The target is a GIY-YIG catalytic domain-containing protein from Trichocoleus sp. FACHB-591.

Target sequence: MHDRYSALIQPAKLWSRAEVLEHGSSVPKSAGIYAWYFRNVPSAIPTDDCLTCQGLTLLYAGISPSKPAGNRTLKERIRKHLTSNAYGSTLRLSLGCLLGEELGIELRRVGNSGTRLTFSATGEQKLNHWLDSNAFVTWMLHGAPWEVEPELLKTVSFPLNLDHNEHHPFQSKLATLRAEAKARARLLPVVPE

Starting binder sequence: MSSSYRFMEDYTRKEQITDIEVLAKILVKLMEEKSNGKGVSTEKIINVAKELEELIKHLLESQ

Here is the predicted structure of the unmutated complex.
């Protein structure tokens, strides 16, 4: 069981944001499971039961595609977490909420309609800068990752996951933190992206 | 791409219910503050109620 997930829990290489985003990047256009390790862990996250590798702490796992009919790949999903915004990436939403005071960033309603919630262009750029130094990814190929994700999340600690993670003591706190940030954003004026 | 596709993939029923609960509590708190003479605008209360309605519709449509 642990051997089948060794690329995620004992990775030979952890890939930085710059390495993922460079031309000719090694991240495959294939289905699979990815895991995120972090250098500086936001203080609110309990890490006592987290795996570590190369001095970095495992906090988050995800899959691509998320369901059998999906066609998104590891490359697309991993890059989305590194280059999009809180609206397009719940990992970015979680990190930005947890790092709000440290980075001076805030979730806001943005654009003409005000329906999207992001940290705005400035806040998302501050988060990107933090990710450059702190976020590292690994992956494993798998043809049907939705079949194995629940077992992985029950056997390894991932504080930043919500789905299939009901057993984790941080799950409810993270869900509430995100919901409160979204509610506060809805009370504030719309700002430009 | 439509931004709704992205939330549909990652937006679990549990988080949808949590968002509804949090926003409903805020709505009640705003209504209490207004009835107590605090400077809460009617427009703010109505906007929160509309956002809550959209969250509820989304949850029910996903069943």
């Amino acid at each position: 069981m642990h051997d089948r997930y060794s690329a995620l829990i004992q990775p030979a290489k952890l890939w930085s944001r710059a390495e993922v985003l460079e031309h000719g990047s090694s991240v495959p256009k294939s289905a699979g499971i990815y895991a995120w390790y972090f250098r500086n862990v936001p203080s609110a996250i309990p890490t006592d039961d987290c795996l570590t590798c190369q001095g970095l702490t495992l906090l988050y796992a995800g899959i691509s595609p998320s369901k059998p009919a999906g066609n998104r790949t590891l490359k697309e999903r991993i890059r989305k977490h590194l280059t999009s915004n809180a609206y397009g990436s719940t990992l970015r939403l979680s990190l930005g909420c947890l790092l709000g005071e440290e980075l001076g960033i805030e979730l806001r309603r943005v654009g003409n309609s005000g329906t999207r919630l992001t940290f705005s262009a400035t806040g998302e750029q501050k988060l990107n800068h933090w990710l450059d130094s702190n976020a590292f990814v690994t992956w494993m190929l798998h043809g049907a990752p939705w079949e194995v994700e629940p077992e992985l999340l029950k056997t390894v600690s991932f504080p930043l996951n919500l789905d299939h993670n009901e057993h984790h003591p941080f799950q409810s706190k993270l869900a509430t933190l995100r919901a409160e940030a979204k509610a506060r954003a809805r009370l504030l004026p719309v700002v430009p992206e | 791409m439509s931004s709704s596709y992205r939330f549909m993939e990652d937006y679990t029923r549990k988080e949808q219910i949590t968002d509804i609960e949090v926003l409903a509590k805020i709505l009640v708190k705003l209504m209490e503050e207004k009835s107590n003479g605090k400077g809460v605008s009617t427009e703010k209360i109505i906007n929160v109620a509309k956002e809550l309605e959209e969250l509820i519709k989304h949850l029910l449509e996903s069943q």

All structures and binding outcomes described here came from prediction, and none was measured.

The starting binder served as the first reference. The edit Ile26Lys replaced a residue in its first helix that lay against the target's Leu187. The design was predicted to bind far worse and was set aside. No reliable pose emerged, so there were no new contacts to read. A charged amine was probably a poor substitute for a branched hydrocarbon beside that leucine.

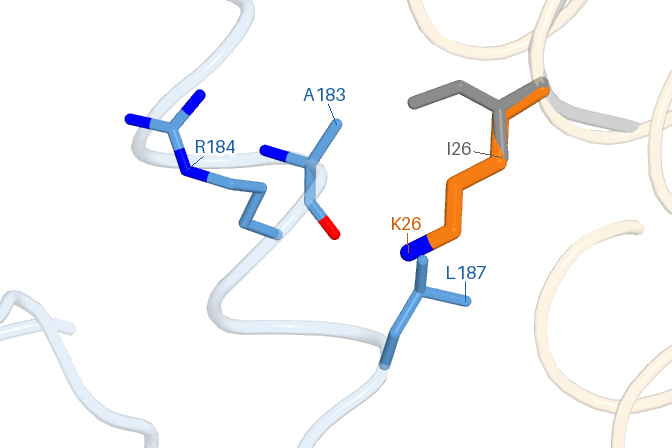
Ile26Lys laid onto the reference pose near the target's Ala183, Arg184 and Leu187, with the old side chain in gray, the new one in orange and target residues in blue. Only one of the repeated predictions is pictured each time, with dashes for its possible hydrogen bonds; the discussion ignores those that don't recur across predictions.

Asp10Asn changed a residue in the binder's N-terminal loop that only grazed the target's Arg77 and Thr90. The result was a predicted gain, and this design became the reference. Asn10 made similarly faint contact with the target's Ser66 and Arg77, while the binder's Met8 now reached the target's Leu93. Removing the charge may have let the loop settle differently, but such light contacts did not explain the gain.

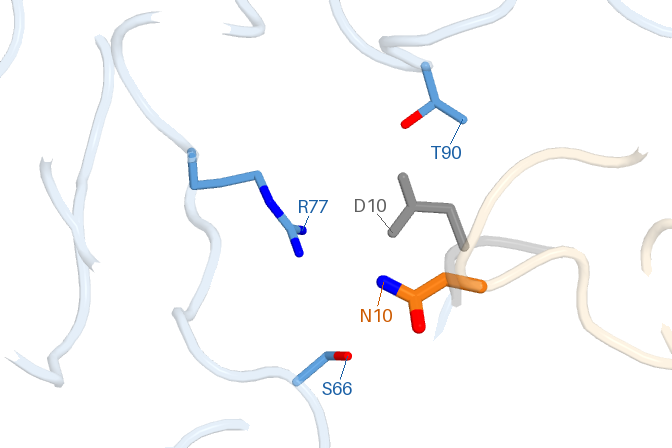
Asp10Asn, with the target's Ser66, Arg77 and Thr90.

In the same loop, Met8Ser shortened a side chain that rested on the target's Tyr87, Thr90 and Leu93. This design was predicted to bind worse, and the methionine stayed. Ser8 had no lasting contact with the target, although the binder's Lys44 picked up the target's Leu187 elsewhere. Serine was probably too short and polar to cover the largely nonpolar patch that methionine had reached.

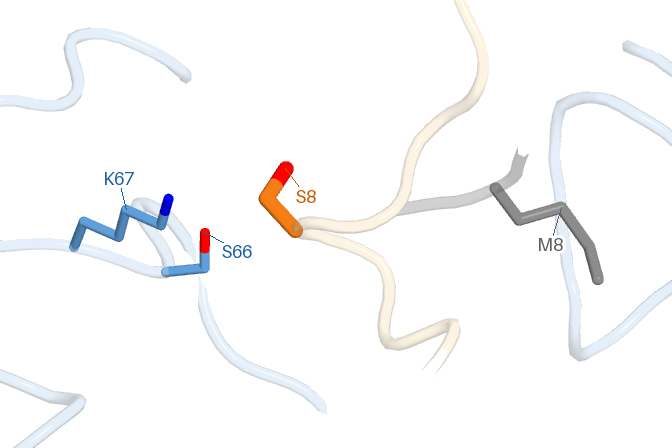
Met8Ser, with the old binder laid onto the new pose and the target's Ser66 and Lys67 drawn.

Thr18Leu altered a first-helix residue that touched the target's Ala175. The design was predicted to bind better and took over as the reference, carrying both Asn10 and Leu18. The leucine spanned the target's Ala175 and Ala179. The binder's loop adjusted too: Tyr5 gained a backbone hydrogen bond with the target's Tyr87, Arg6 left that tyrosine, and Met8 traded the target's Leu93 for Gly88. Alanines leave a low, nonpolar surface on a helix, which leucine likely covered more fully than the shorter, partly polar threonine.

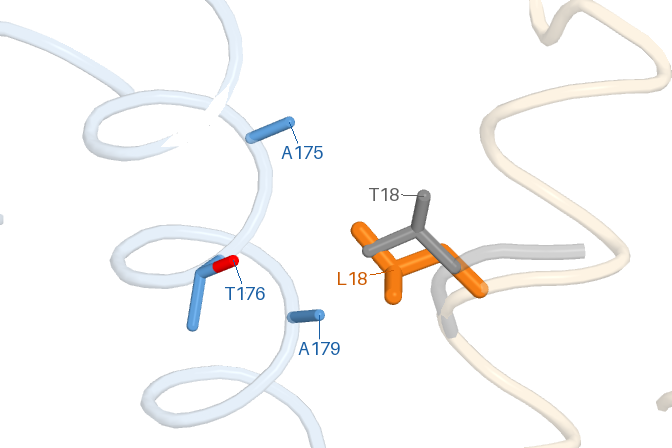
Thr18Leu, with the target's Ala175, Thr176 and Ala179.

Thr12His put a ring in place of a binder loop residue that sat against the target's Asp163. A predicted loss followed, and the reference stood. His12 found no stable partner, and the pose moved. The binder's Tyr11 came to lie on the target's Leu162 and Asp163, while its Tyr5, Arg6 and Met8 lost contacts around the target's Tyr87 and Thr115. The ring may have been too bulky for the place where threonine had fitted.

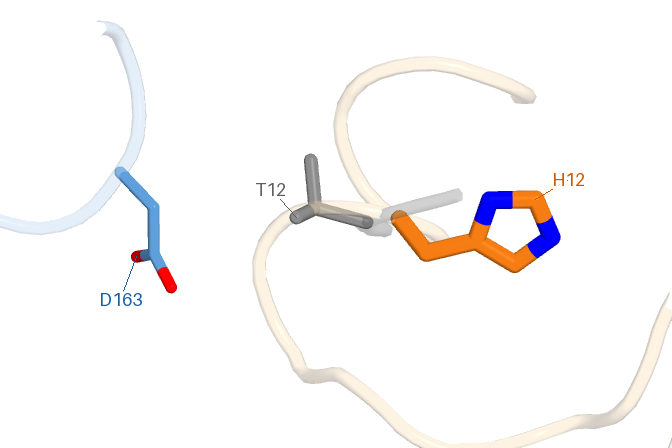
Thr12His, with the target's Asp163.

On the binder's second helix, Val48 touched the target's Leu187, and the edit here was Val48Gln. The predicted loss was large, so valine was retained. Gln48 still touched Leu187 and even formed a hydrogen bond to the backbone of the target's Arg186, but the binder's Leu23 came away from the target's Ala183. A longer, polar side chain probably disturbed the nonpolar packing in this area by more than the hydrogen bond could repay.

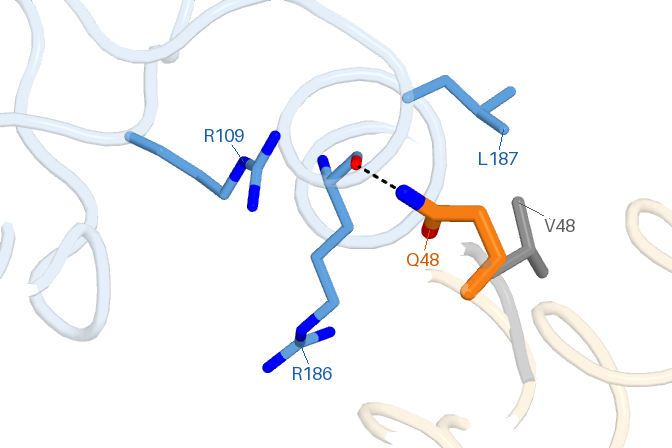
Val48Gln, with the target's Arg109, Arg186 and Leu187.

Leu23Met edited the first-helix residue that lay on the target's Ala183. Predicted binding was essentially unchanged, and the edit was not adopted. Met23 extended across the target's Ala183, Arg186 and Leu187, and the binder's Tyr11 gained contacts with the target's Thr90 and Lys182. However, the binder's Glu51 lost its salt bridge with Arg186, and some loop contacts lapsed. The flexible methionine seemed to be accommodated, with gains and losses roughly cancelling.

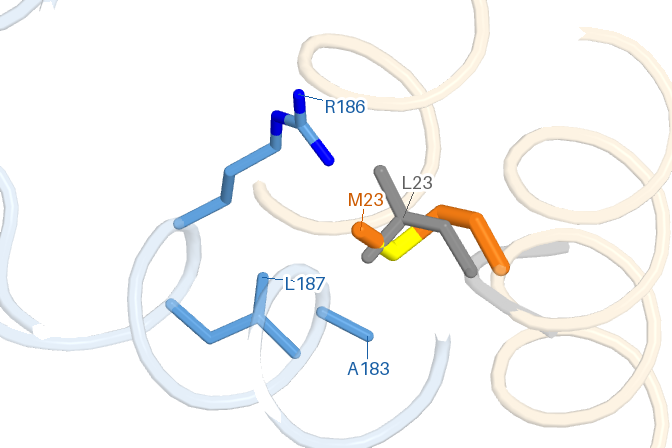
Leu23Met, with the target's Ala183, Arg186 and Leu187.

Near the binder's N-terminus, Ser4Lys replaced a residue that had no consistent contact with the target. The prediction came out about level, leaving the reference in place. Lys4 merely brushed the target's Thr115, and the binder's Met8 slipped off the target's Gly88. Position 4 probably faced mostly solvent, where either polar side chain could sit at little cost.

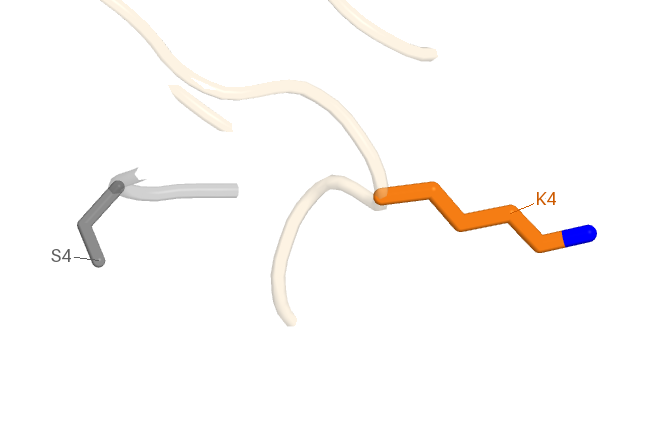
Ser4Lys, with the old binder laid onto the new pose and no target residue near enough to be drawn.

Leu23Phe returned to the binder's leucine on the target's Ala183. This design was predicted to bind far worse and was dropped. Phe23 touched the target's Ala183, Arg186 and Leu187, just as methionine had. The binder's Asp19 no longer packed against the target's Lys182, and the loop rearranged, with Arg6 gaining contacts as Tyr5 and Met8 lost some. Since methionine had reached the same partners without penalty, shape was the likelier cause: a rigid ring could not bend into the space as a flexible chain could.

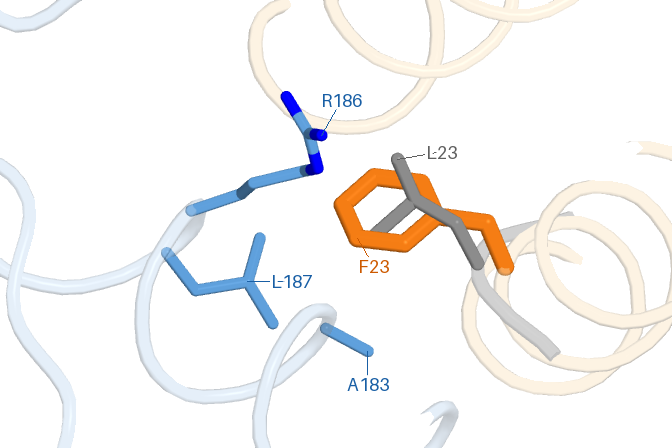
Leu23Phe, with the target's Ala183, Arg186 and Leu187.

Asp19Gln removed the charge from a first-helix residue that lay against the target's Ala179 and Lys182 and formed a salt bridge with the lysine. It brought a large predicted loss and was not kept. Gln19 preserved the packing and hydrogen-bonded to the target's Arg186, but the salt bridge was gone. The pose shifted, and the binder's Tyr5 and Met8 left the target's Tyr87. This positively charged face probably preferred an acid, though glutamine's extra length could also have mattered.

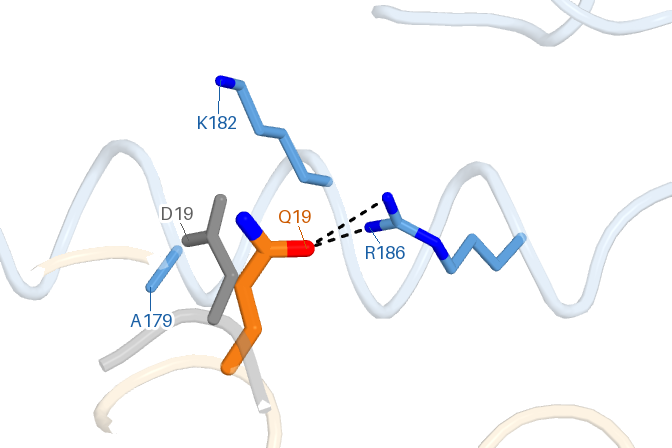
Asp19Gln, with the target's Ala179, Lys182 and Arg186.

The binder's Tyr5, a loop residue with a backbone hydrogen bond to the target's Tyr87, was changed by Tyr5Leu. The design was predicted to bind worse, so tyrosine remained. Leu5 lost that bond and made no regular contact in its place. Even a bond involving backbone can depend on side-chain identity, and the tyrosine may have helped hold the loop in a suitable position.

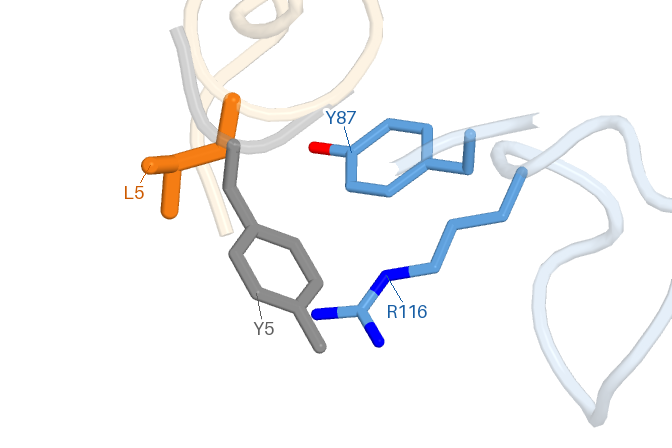
Tyr5Leu, with the target's Tyr87 and Arg116.

Leu55Ala trimmed a second-helix residue that leaned on the target's Arg186. Predicted binding fell sharply, and the reference was unchanged. Ala55 no longer held any contact with the target. The pose moved, with the binder's Tyr5 leaving the target's Tyr87 and turning up against Arg186. Arginine offers a hydrocarbon stem as well as a charged tip, and leucine had probably packed along it, perhaps also supporting the binder's own fold.

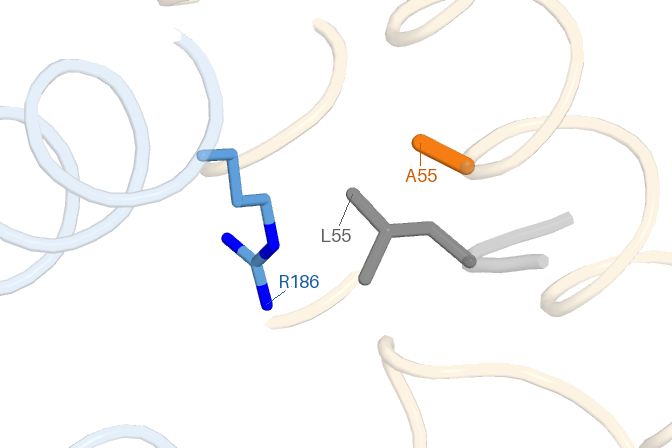
Leu55Ala, with the target's Arg186.

Leu18Met revisited the first-helix position that covered the target's Ala175 and Ala179. The outcome was a large predicted loss, and leucine stayed. Met18 kept both alanines and added the target's Thr176, while the binder's Tyr11 gained the target's Thr90, Leu93 and Lys182. These added contacts did not account for the loss. Leucine had now outperformed both threonine and methionine, possibly because it covered the alanines better than the former while being less mobile than the latter.

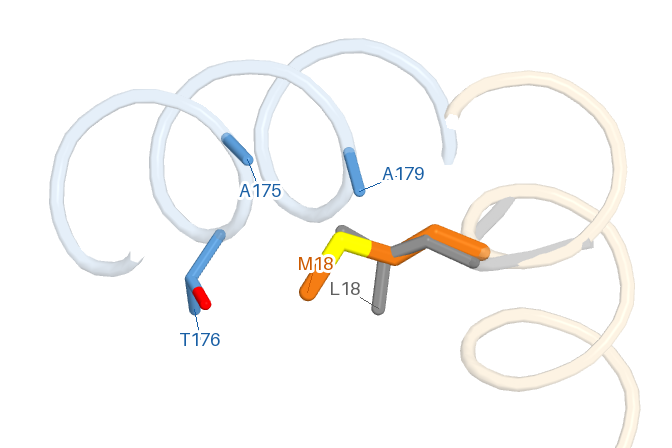
Leu18Met, with the target's Ala175, Thr176 and Ala179.

In the binder's first helix, Glu15 formed salt bridges with the target's Arg178 and Lys182, and Glu15Gln exchanged it for its amide. This design was predicted to bind worse and was not carried forward. Gln15 managed only a hydrogen bond to Arg178. Because glutamate and glutamine are nearly the same shape, the loss most likely reflected the missing negative charge.

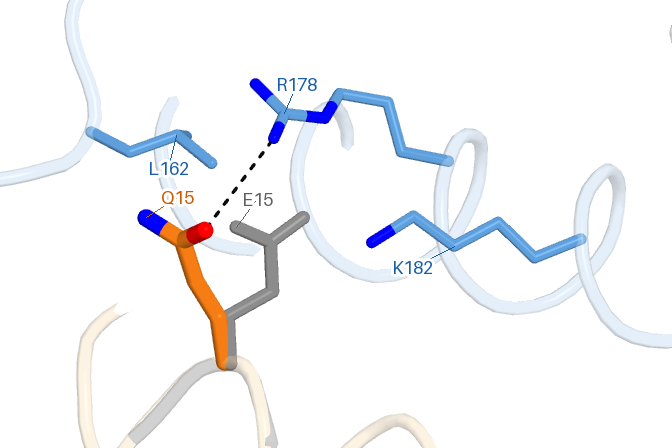
Glu15Gln, with the target's Leu162, Arg178 and Lys182.

Glu51Tyr replaced a second-helix residue that formed salt bridges with the target's Arg109 and Arg186 and also packed against the latter. A large predicted loss kept the glutamate in place. Tyr51 lay against both arginines and hydrogen-bonded to Arg109, but the pose shifted, and the binder's Tyr5, Arg6 and Met8 all lost contacts. Aromatic rings can pair well with arginine, yet here a bulky neutral ring apparently could not replace the charge attraction.

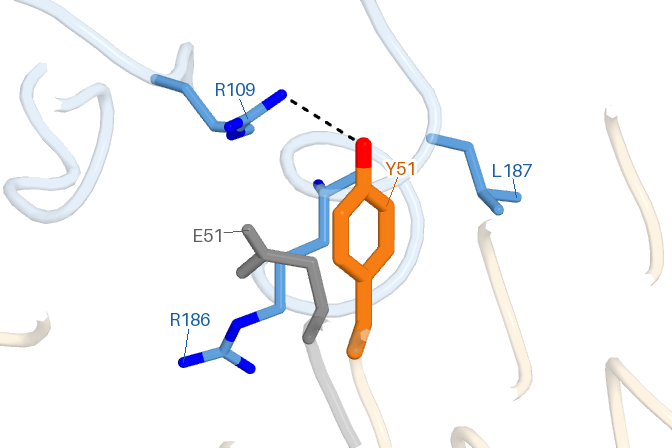
Glu51Tyr, with the target's Arg109, Arg186 and Leu187.

Glu15Lys reversed the charge of the binder residue paired with the target's Arg178 and Lys182. The design was predicted to bind far worse and was discarded. It gave no trustworthy pose from which to read contacts. The trend at this position nevertheless fitted simple electrostatics: acid was best, neutral amide worse and base worst, probably because lysine added repulsion to the loss of the salt bridges.

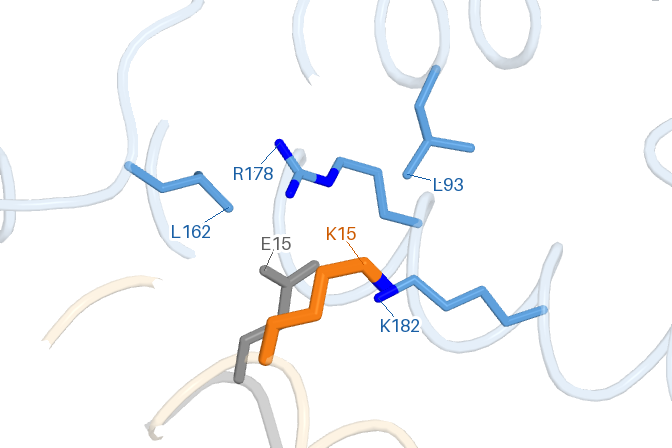
Glu15Lys laid onto the reference pose, with the target's Leu93, Leu162, Arg178 and Lys182.

The best design overall carried Asp10Asn and Thr18Leu. It was predicted to bind far better than the starting binder, and its interface was modelled with confidence.

Final binder sequence: MSSSYRFMENYTRKEQILDIEVLAKILVKLMEEKSNGKGVSTEKIINVAKELEELIKHLLESQ

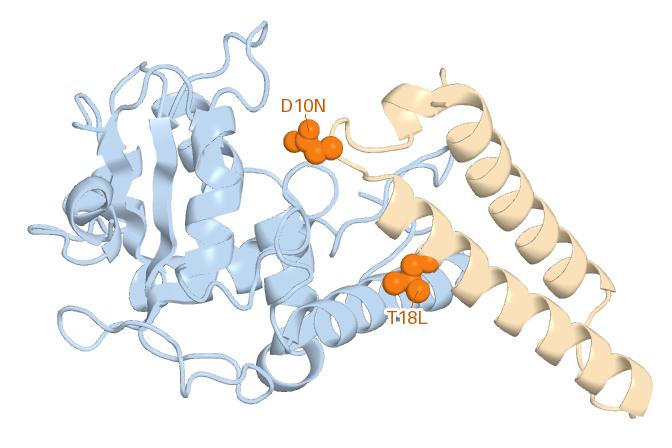
The whole final complex, with the target in pale blue, the binder in pale orange and the changed side chains, Asn10 and Leu18, as orange spheres.

The predictions favored a binder that matched both the nonpolar and the positively charged parts of the target's helix from Ala175 to Leu187. The nonpolar part suited aliphatic binder side chains: Leu18 over the target's Ala175 and Ala179, leucine or methionine at position 23 on its Ala183, Ile26 and Val48 at its Leu187, and Leu55 along its Arg186. The charged part suited acids on the binder: Glu15 for the target's Arg178 and Lys182, Asp19 for its Lys182, and Glu51 for its Arg109 and Arg186.

In the binder's loop, the predictions favored Tyr5 and Met8 near the target's Tyr87, Thr12 against its Asp163, and asparagine over aspartate at position 10, while position 4 tolerated lysine. They argued against neutralizing or reversing the acids at binder positions 15, 19 and 51, placing polar side chains at 26 or 48, shrinking 8 or 55, and introducing rings at 12 or 23 or methionine at 18. Extra contacts alone were a poor guide, since predicted binding appeared to depend more on matching the target's shape and charge.